Engineer: The target is a DUF4440 domain-containing protein from Actinomycetes: MTLPDTLSTSEIDELEDRRYAAMVDADLDALEELLSDDVRYAHSNASVDSKASYLELLRNGTLVYHNLEHTTEAVVSRPGVVIVGGTMSGSIHMNGAAKTLNSRVAAVWVAEGERWRLLAFQPTPLPS

The starting design is a 90-residue minibinder: SKSKYEAEIAKVEKEVEALLEVYWAYSKESQRARYKIKAYKRGDKDISEEEFEEAEIKAEELAKKVAKWKAKVDEKQAELAILEELKALS

The two are predicted to dock like this:
Amino acid sequence: MTLPDTLSTSEIDELEDRRYAAMVDADLDALEELLSDDVRYAHSNASVDSKASYLELLRNGTLVYHNLEHTTEAVVSRPGVVIVGGTMSGSIHMNGAAKTLNSRVAAVWVAEGERWRLLAFQPTPLPS
Amino acid sequence: SKSKYEAEIAKVEKEVEALLEVYWAYSKESQRARYKIKAYKRGDKDISEEEFEEAEIKAEELAKKVAKWKAKVDEKQAELAILEELKALS
């Protein structure tokens, strides 16, 4: 069985729901499958994590997602690449400090072997 | 005096923390129910019609609890904001 050249709207919605659920649940096994080994994960404070450093923040409790809501505003598809534009909001703790998230986001998914994986995530905080 | 406001602020801050924990718990469960509903509608064969119907009922109940506890958090946070303003003026 081979992966399709691109993802349908329904398929990308499923991947995004799975990723956000895994973030809130701190489901490291799910995130291991959903994130590319080469992922560039940016945060609203402009810091950037690798896959390993991002998963470590969740594993050790430095980053906790209490709730997240996400929307999809646009999807751009090309063979092997899907870019999702949307929003992300919610409540988190980072280093023991409570923070809220409210950002327009871009998420880049790529076909890697038999899976689609997140390769890049970039939030831009929305004005208060 | 400032020490009276500081003590009341600390008390209200603890109350906000307690309310947030309840709100976050219901919000997380609400998300799980809503994602199950979405997955069923996308054709996830691992979710039965019975599980879907149960998730719909649960999502409706949780939406009410989320709204209730969010209102409690907002009210207590507003109380805290007033106390901090009074302290700043004292």

Where do they meet?

Analyst: The binder's first helix lies across an acidic helical stretch of the target, from Thr9 to Asp25, and neighbouring strands carrying His66 to Glu69, Ser91 and His93. All structures and outcomes here come from computer prediction, with nothing measured.

Engineer: The first candidate has R32Y and K38I. Binder Arg32 forms a salt bridge with target Asp25, and Lys38 with target Asp13 and Asp17. Does it outperform the starting design?

Analyst: No, it is predicted to underperform badly, with no reliable bound structure. Removing two positive charges opposite aspartates is the likely cause. The start remains the working design until a candidate beats it.

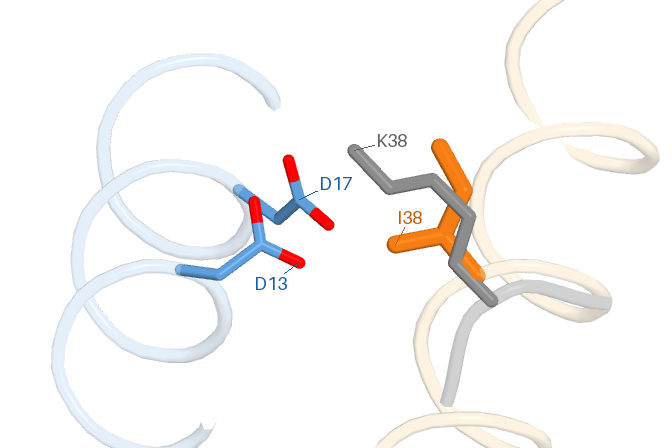
K38I overlaid on the earlier pose near target Asp13 and Asp17, with the old side chain gray, the new orange and target residues blue. The close-ups each come from a single predicted structure, whose polar contacts are dashed; only those that persist from model to model count as bonds in the text.

Engineer: Binder Tyr35 packs against target Asp17 and Ala21 and hydrogen-bonds to His70. Would Y35I hold on more firmly?

Analyst: No, about as firmly in the model, so Tyr35 stays. Isoleucine keeps only the Ala21 contact, suggesting that the ring and its hydrogen bond are dispensable.

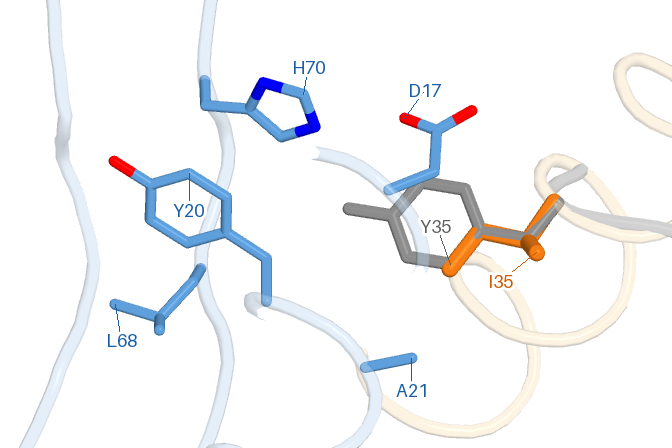
Y35I near target Asp17, Ala21 and His70.

Engineer: R32K, R34L and R42Q replace arginines paired with target Asp25, Glu69, and Asp13 plus Asp17, respectively. Good idea or bad?

Analyst: Bad idea; predicted binding drops sharply, and no dependable pose emerges. Lysine stays positive, but neutralizing the other two positions probably weakens attraction to this acidic surface.

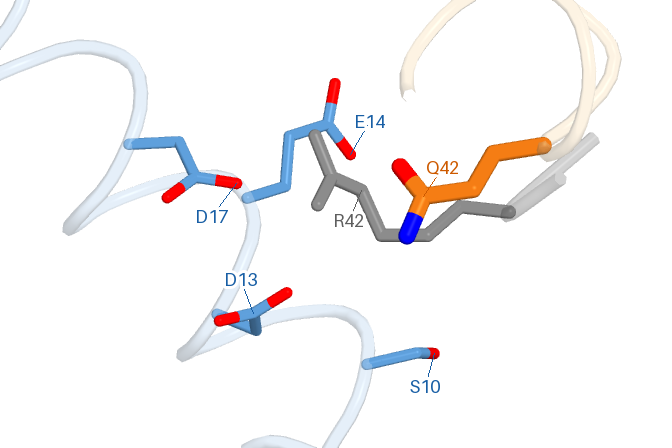
R42Q near target Asp13, Glu14 and Asp17.

Engineer: Binder Lys28 and Gln31 both rest on target Val24, and Gln31 hydrogen-bonds to the Leu68 backbone. Is K28T with Q31D an upgrade?

Analyst: No, a large predicted downgrade, with the binder's placement uncertain. Both side chains become shorter, and aspartate plausibly suits neither the nonpolar valine nor the surrounding negative charge.

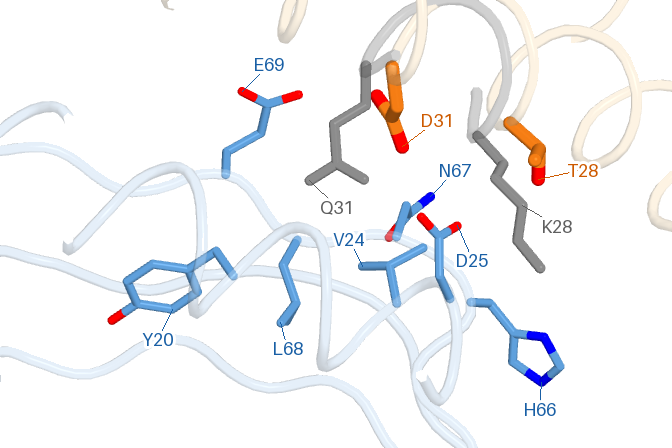
K28T and Q31D overlaid on the earlier pose near target Val24 and Leu68.

Engineer: R32K, Y35R and R42N alter the Asp25 salt bridge, the ring against Ala21, and the bridges to Asp13 and Asp17. Does the target get a stronger partner?

Analyst: No, a much weaker one in the prediction, without a convincing complex. Adding arginine at 35 apparently cannot make up for what is lost, though no single substitution can be blamed.

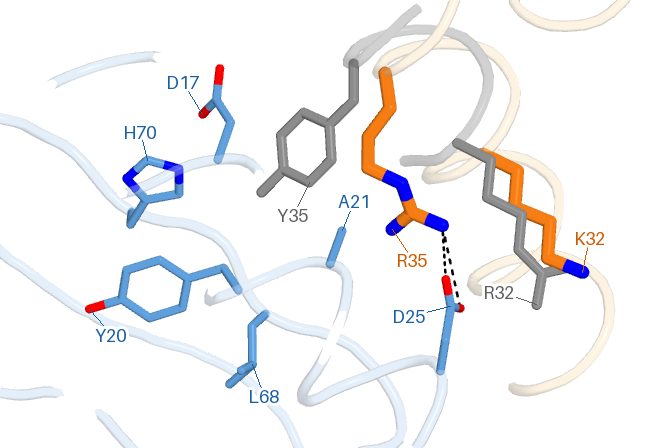
Y35R and R32K near target Asp17, Ala21 and Asp25.

Engineer: Q31M and R42Y replace the glutamine contacting target Val24 and Leu68, and the arginine contacting Asp13, Glu14 and Asp17. Better or worse binder?

Analyst: A better binder by prediction, and it becomes the working design. Met31 packs against target Ala21 and Val24, while Tyr42 lies against Ser10 and Asp13, hydrogen-bonding to the latter. Binder Trp24 trades its His93 contact for a hydrogen bond to Ser91. Methionine likely suits that small nonpolar patch, and tyrosine offers both packing and a donor, but the credit cannot be divided.

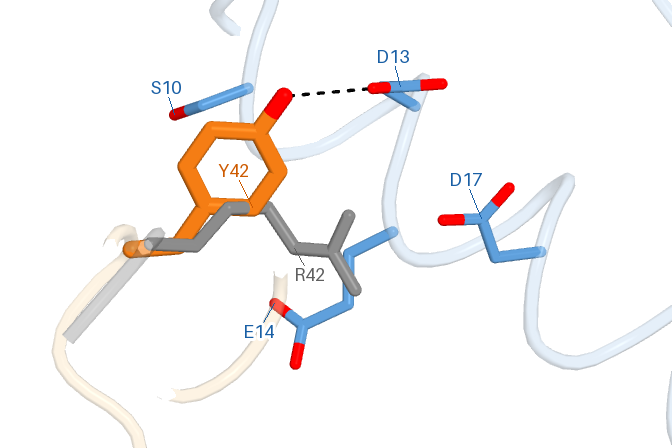
R42Y near target Ser10, Asp13 and Asp17.

Engineer: Binder Arg32 still pairs with target Asp25. Does R32H outperform the working design?

Analyst: Yes, it is predicted to, and we carry it forward. His32 hydrogen-bonds to Asp25, and binder Trp24 swaps its Ser91 hydrogen bond back for His93 packing. A salt bridge seems unnecessary here; perhaps the compact histidine reaches the same partner while giving up less flexibility.

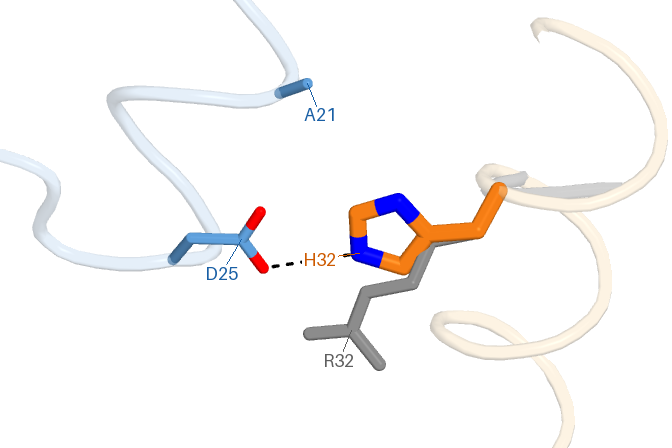
R32H near target Ala21 and Asp25.

Engineer: Binder Tyr35 contacts target Asp17, Ala21 and His70, while Ala39 only grazes Glu14. Would Y35H with A39S grip more firmly?

Analyst: No, less firmly in the model. His35 hydrogen-bonds to Asp17 and touches Arg18, leaving Ala21 and His70. Ser39 adds nothing, and binder Lys38 stops packing against Asp13. Since isoleucine is tolerated, position 35 may prefer nonpolar bulk.

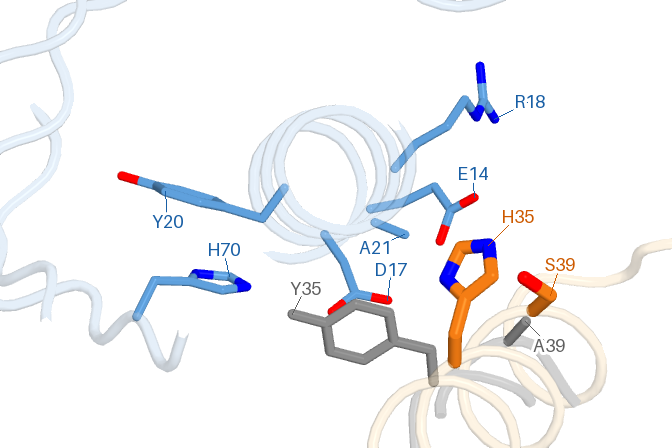
Y35H and A39S near target Glu14, Asp17 and Arg18.

Engineer: Binder Lys28 now touches target Val24 and pairs with Asp25; Lys38 pairs with Asp13 and Asp17. Are K28A and K38M a good idea?

Analyst: A bad one: predicted binding falls steeply, and the pose is unresolved. Methionine has roughly lysine's length without its charge, so lost salt bridges at either position are a reasonable suspect.

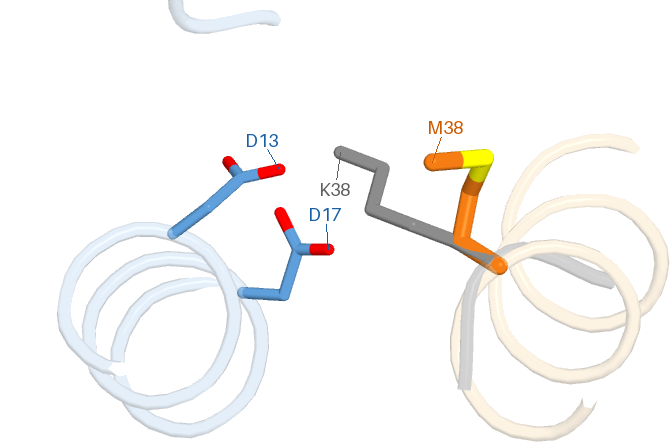
K38M overlaid on the earlier pose near target Asp13 and Asp17.

Engineer: Binder Ser27 hydrogen-bonds to target Asn67, and Lys38 holds its aspartates. Is S27W with K38N an upgrade?

Analyst: No, a severe computed downgrade, with no trustworthy pose. Tryptophan may crowd the target strand, while asparagine is short and uncharged.

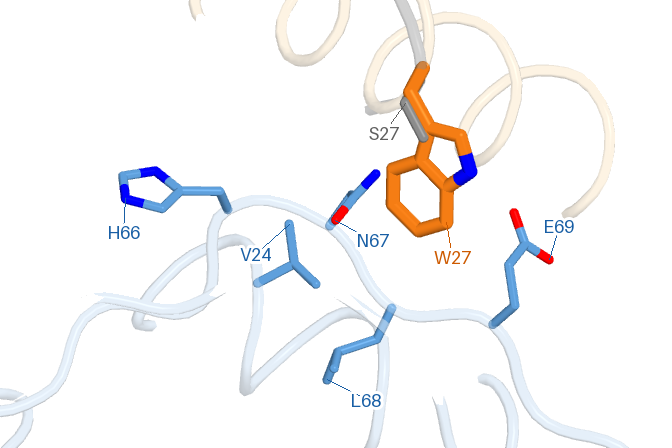
S27W overlaid on the earlier pose near target His66, Asn67 and Leu68.

Engineer: Next are Y23W, R34S and Y42F. Binder Tyr23 brushes target Asn67, Arg34 pairs with Glu69, and Tyr42 contacts Ser10, Asp13 and Glu14. A stronger partner?

Analyst: No, a weaker one is predicted. Trp23 only skims Asn67 and Ser91, Ser34 has no lasting contact, and Phe42 retains just Ser10. Binder Lys38 also loses packing. The missing Glu69 bridge and the missing hydroxyl for Asp13 could both matter.

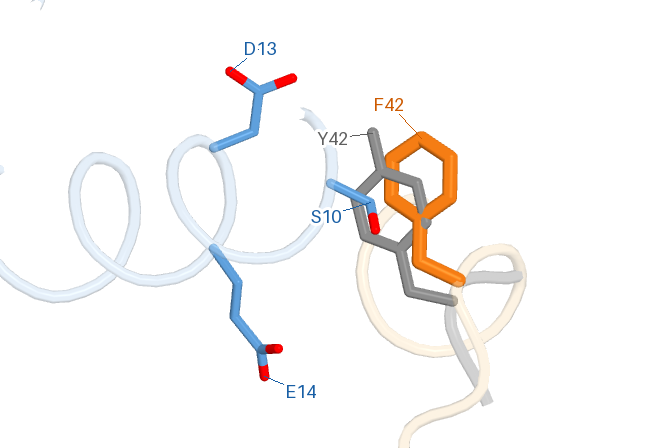
Y42F near target Ser10, Asp13 and Glu14.

Engineer: Y23V, M31F and Y42L change the light contact with target Asn67, the packing on Ala21 and Val24, and the hydrogen bond to Asp13. Better or worse?

Analyst: A far worse binder in the prediction, which cannot place it reliably. Leucine has no donor for Asp13, and a rigid phenylalanine may fit poorly where methionine can bend.

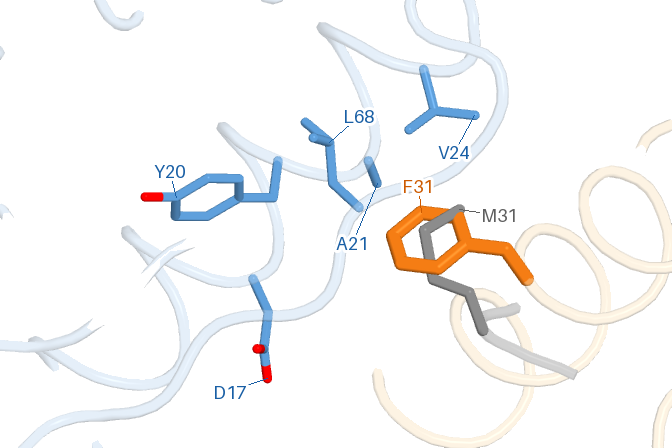
M31F near target Tyr20, Ala21 and Val24.

Engineer: Take Y23A alone, where the tyrosine makes only glancing contact with target Asn67. Does it outperform the working design?

Analyst: No, it is predicted to underperform. The binder adopts a different pose, with Ala23 just brushing target His66. Tyrosine may help seat the helix, though its sparse contacts don't explain the result.

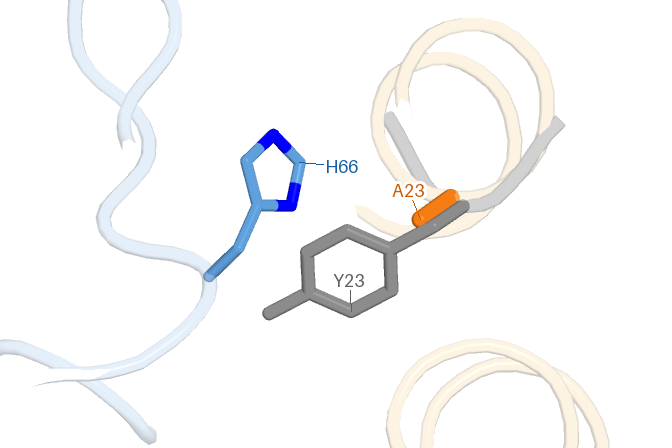
Y23A near target His66, with the old binder overlaid on the new pose.

Engineer: Consider Y35I, K38R and D44N. Binder Tyr35 contacts target Asp17, Ala21 and His70, Lys38 bridges Asp13 and Asp17, and Asp44, in a loop, has no steady partner. A firmer hold?

Analyst: Yes, firmer in the model, and all three enter the working design. Ile35 packs against Asp17, Arg38 forms a salt bridge with it, and Asn44 grazes Glu14. Binder Met31 gains target Tyr20, while Lys28 loses its Asp25 bridge. Y35I alone makes no clear difference in the starting design, so the gain may come from arginine, from removing a negative charge near an acidic surface, or from the combination.

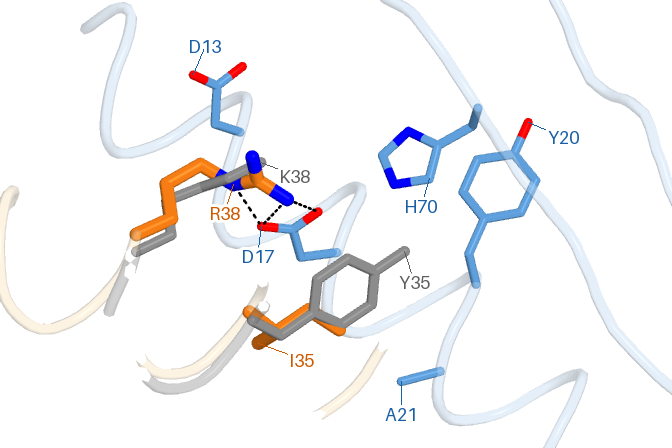
Y35I and K38R near target Asp13, Asp17 and Ala21.

Engineer: Binder Arg38 pairs with target Asp17. Is R38Y a good idea?

Analyst: No, predicted affinity plunges. Tyr38 merely brushes Glu14 and Asp17, and binder Tyr42 loses its Asp13 hydrogen bond, although Ile35 gains Ala21. This single substitution is the clearest sign that position 38 needs positive charge.

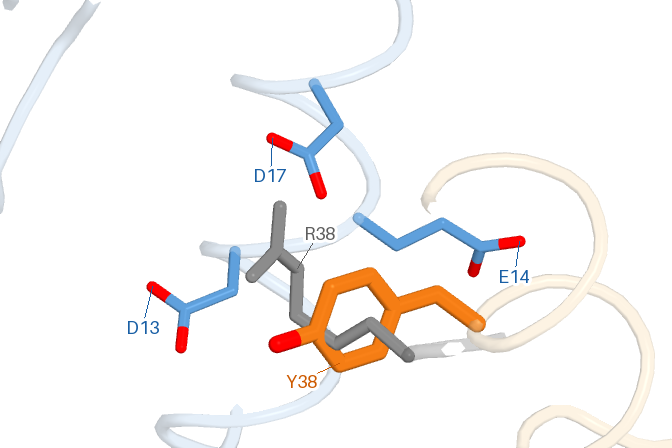
R38Y near target Asp13, Glu14 and Asp17.

Engineer: Binder Tyr23 now hydrogen-bonds to target Asn67, Met31 covers Tyr20, Ala21 and Val24, and Ile35 touches Asp17. Are Y23H, M31L and I35V an upgrade?

Analyst: No, a large predicted downgrade. His23 hardly reaches Asn67, Leu31 loses Tyr20, and Val35 keeps Asp17. Binder Ser27 and Tyr42 lose their hydrogen bonds, though Arg38 gains Asp13 and Trp24 gains Asn67. The shorter side chains may seat the helix less well.

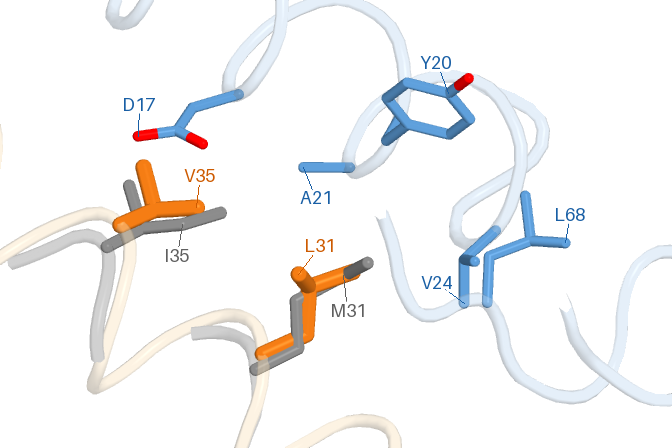
M31L and I35V near target Asp17, Tyr20 and Val24.

Engineer: Binder Arg34 pairs with target Glu69, and Tyr42 contacts Ser10 and Asp13. Do R34G and Y42K make a stronger partner?

Analyst: No, a weaker one by prediction. Gly34 has no stable contact, and Lys42 touches only Ser10 despite its charge. Beyond the lost Glu69 and Asp13 interactions, glycine may loosen the helix.

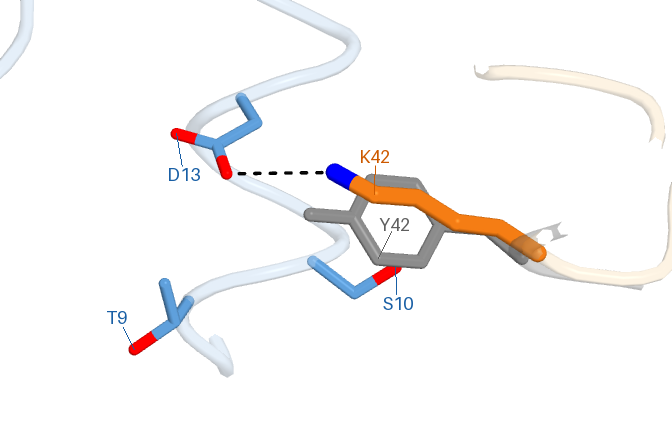
Y42K near target Thr9, Ser10 and Asp13.

Engineer: Binder Trp24 rests on target His66 and Ser91, and Ile35 on Asp17. Better or worse with W24Y and I35L?

Analyst: Worse in the model. Both keep their partners, but binder Ser27 and Tyr42 lose their hydrogen bonds and Met31 loses target Tyr20. Altered shape at either position may disturb the fit along the helix.

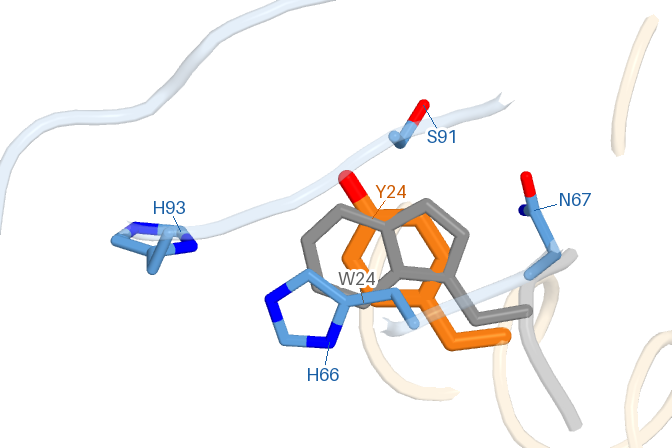
W24Y near target His66, Ser91 and His93.

Engineer: Y23A, H32T and R34Q replace the hydrogen bonds to target Asn67 and Asp25 and the bridge to Glu69. Does this candidate outperform the working design?

Analyst: No, it is predicted to underperform greatly, with no credible pose. Three polar anchors are probably compromised together, and Y23A is already unfavorable alone in an earlier design.

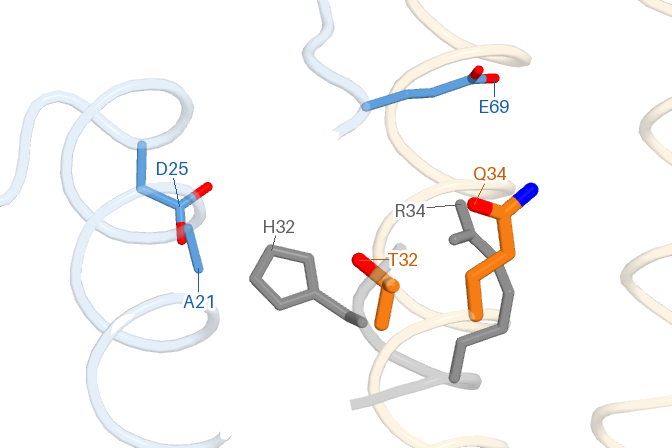
H32T and R34Q near target Asp25 and Glu69.

Engineer: Which design is best overall?

Analyst: The one carrying Q31M, R32H, Y35I, K38R, R42Y and D44N. It is predicted to bind far better than the start, with a confidently modelled interface. Its sequence is: SKSKYEAEIAKVEKEVEALLEVYWAYSKESMHARIKIRAYKYGNKDISEEEFEEAEIKAEELAKKVAKWKAKVDEKQAELAILEELKALS

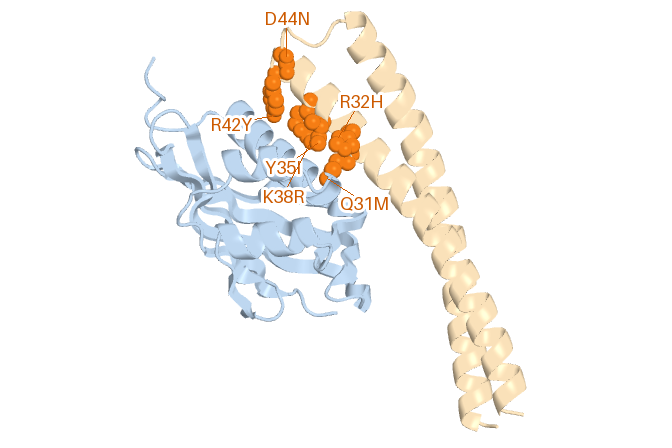
The final complex, with the target pale blue, the binder pale orange and side chains that differ from the start as orange spheres.

Engineer: What does this target want from a binder?

Analyst: The predictions favor positive charge at binder position 38, facing target Asp17, and arginine at 34, facing Glu69, although Arg34 is never changed alone. Elsewhere, acidic partners suit hydrogen-bond donors: histidine at 32 for Asp25 and tyrosine at 42 for Asp13.

Between them, the favored design has flexible, nonpolar Met31 on target Tyr20, Ala21 and Val24, flanked by Lys28 and Ile35. Against the target strands, it keeps Trp24 on His66 and Ser91, with Tyr23 and the small Ser27 hydrogen-bonding to Asn67.

The predictions argue against an uncharged residue at 38 or alanine at 23. Less certainly, because these come in combinations, they disfavor bulk at 27, aspartate or phenylalanine at 31, shortening 28, and losing the hydroxyl at 42.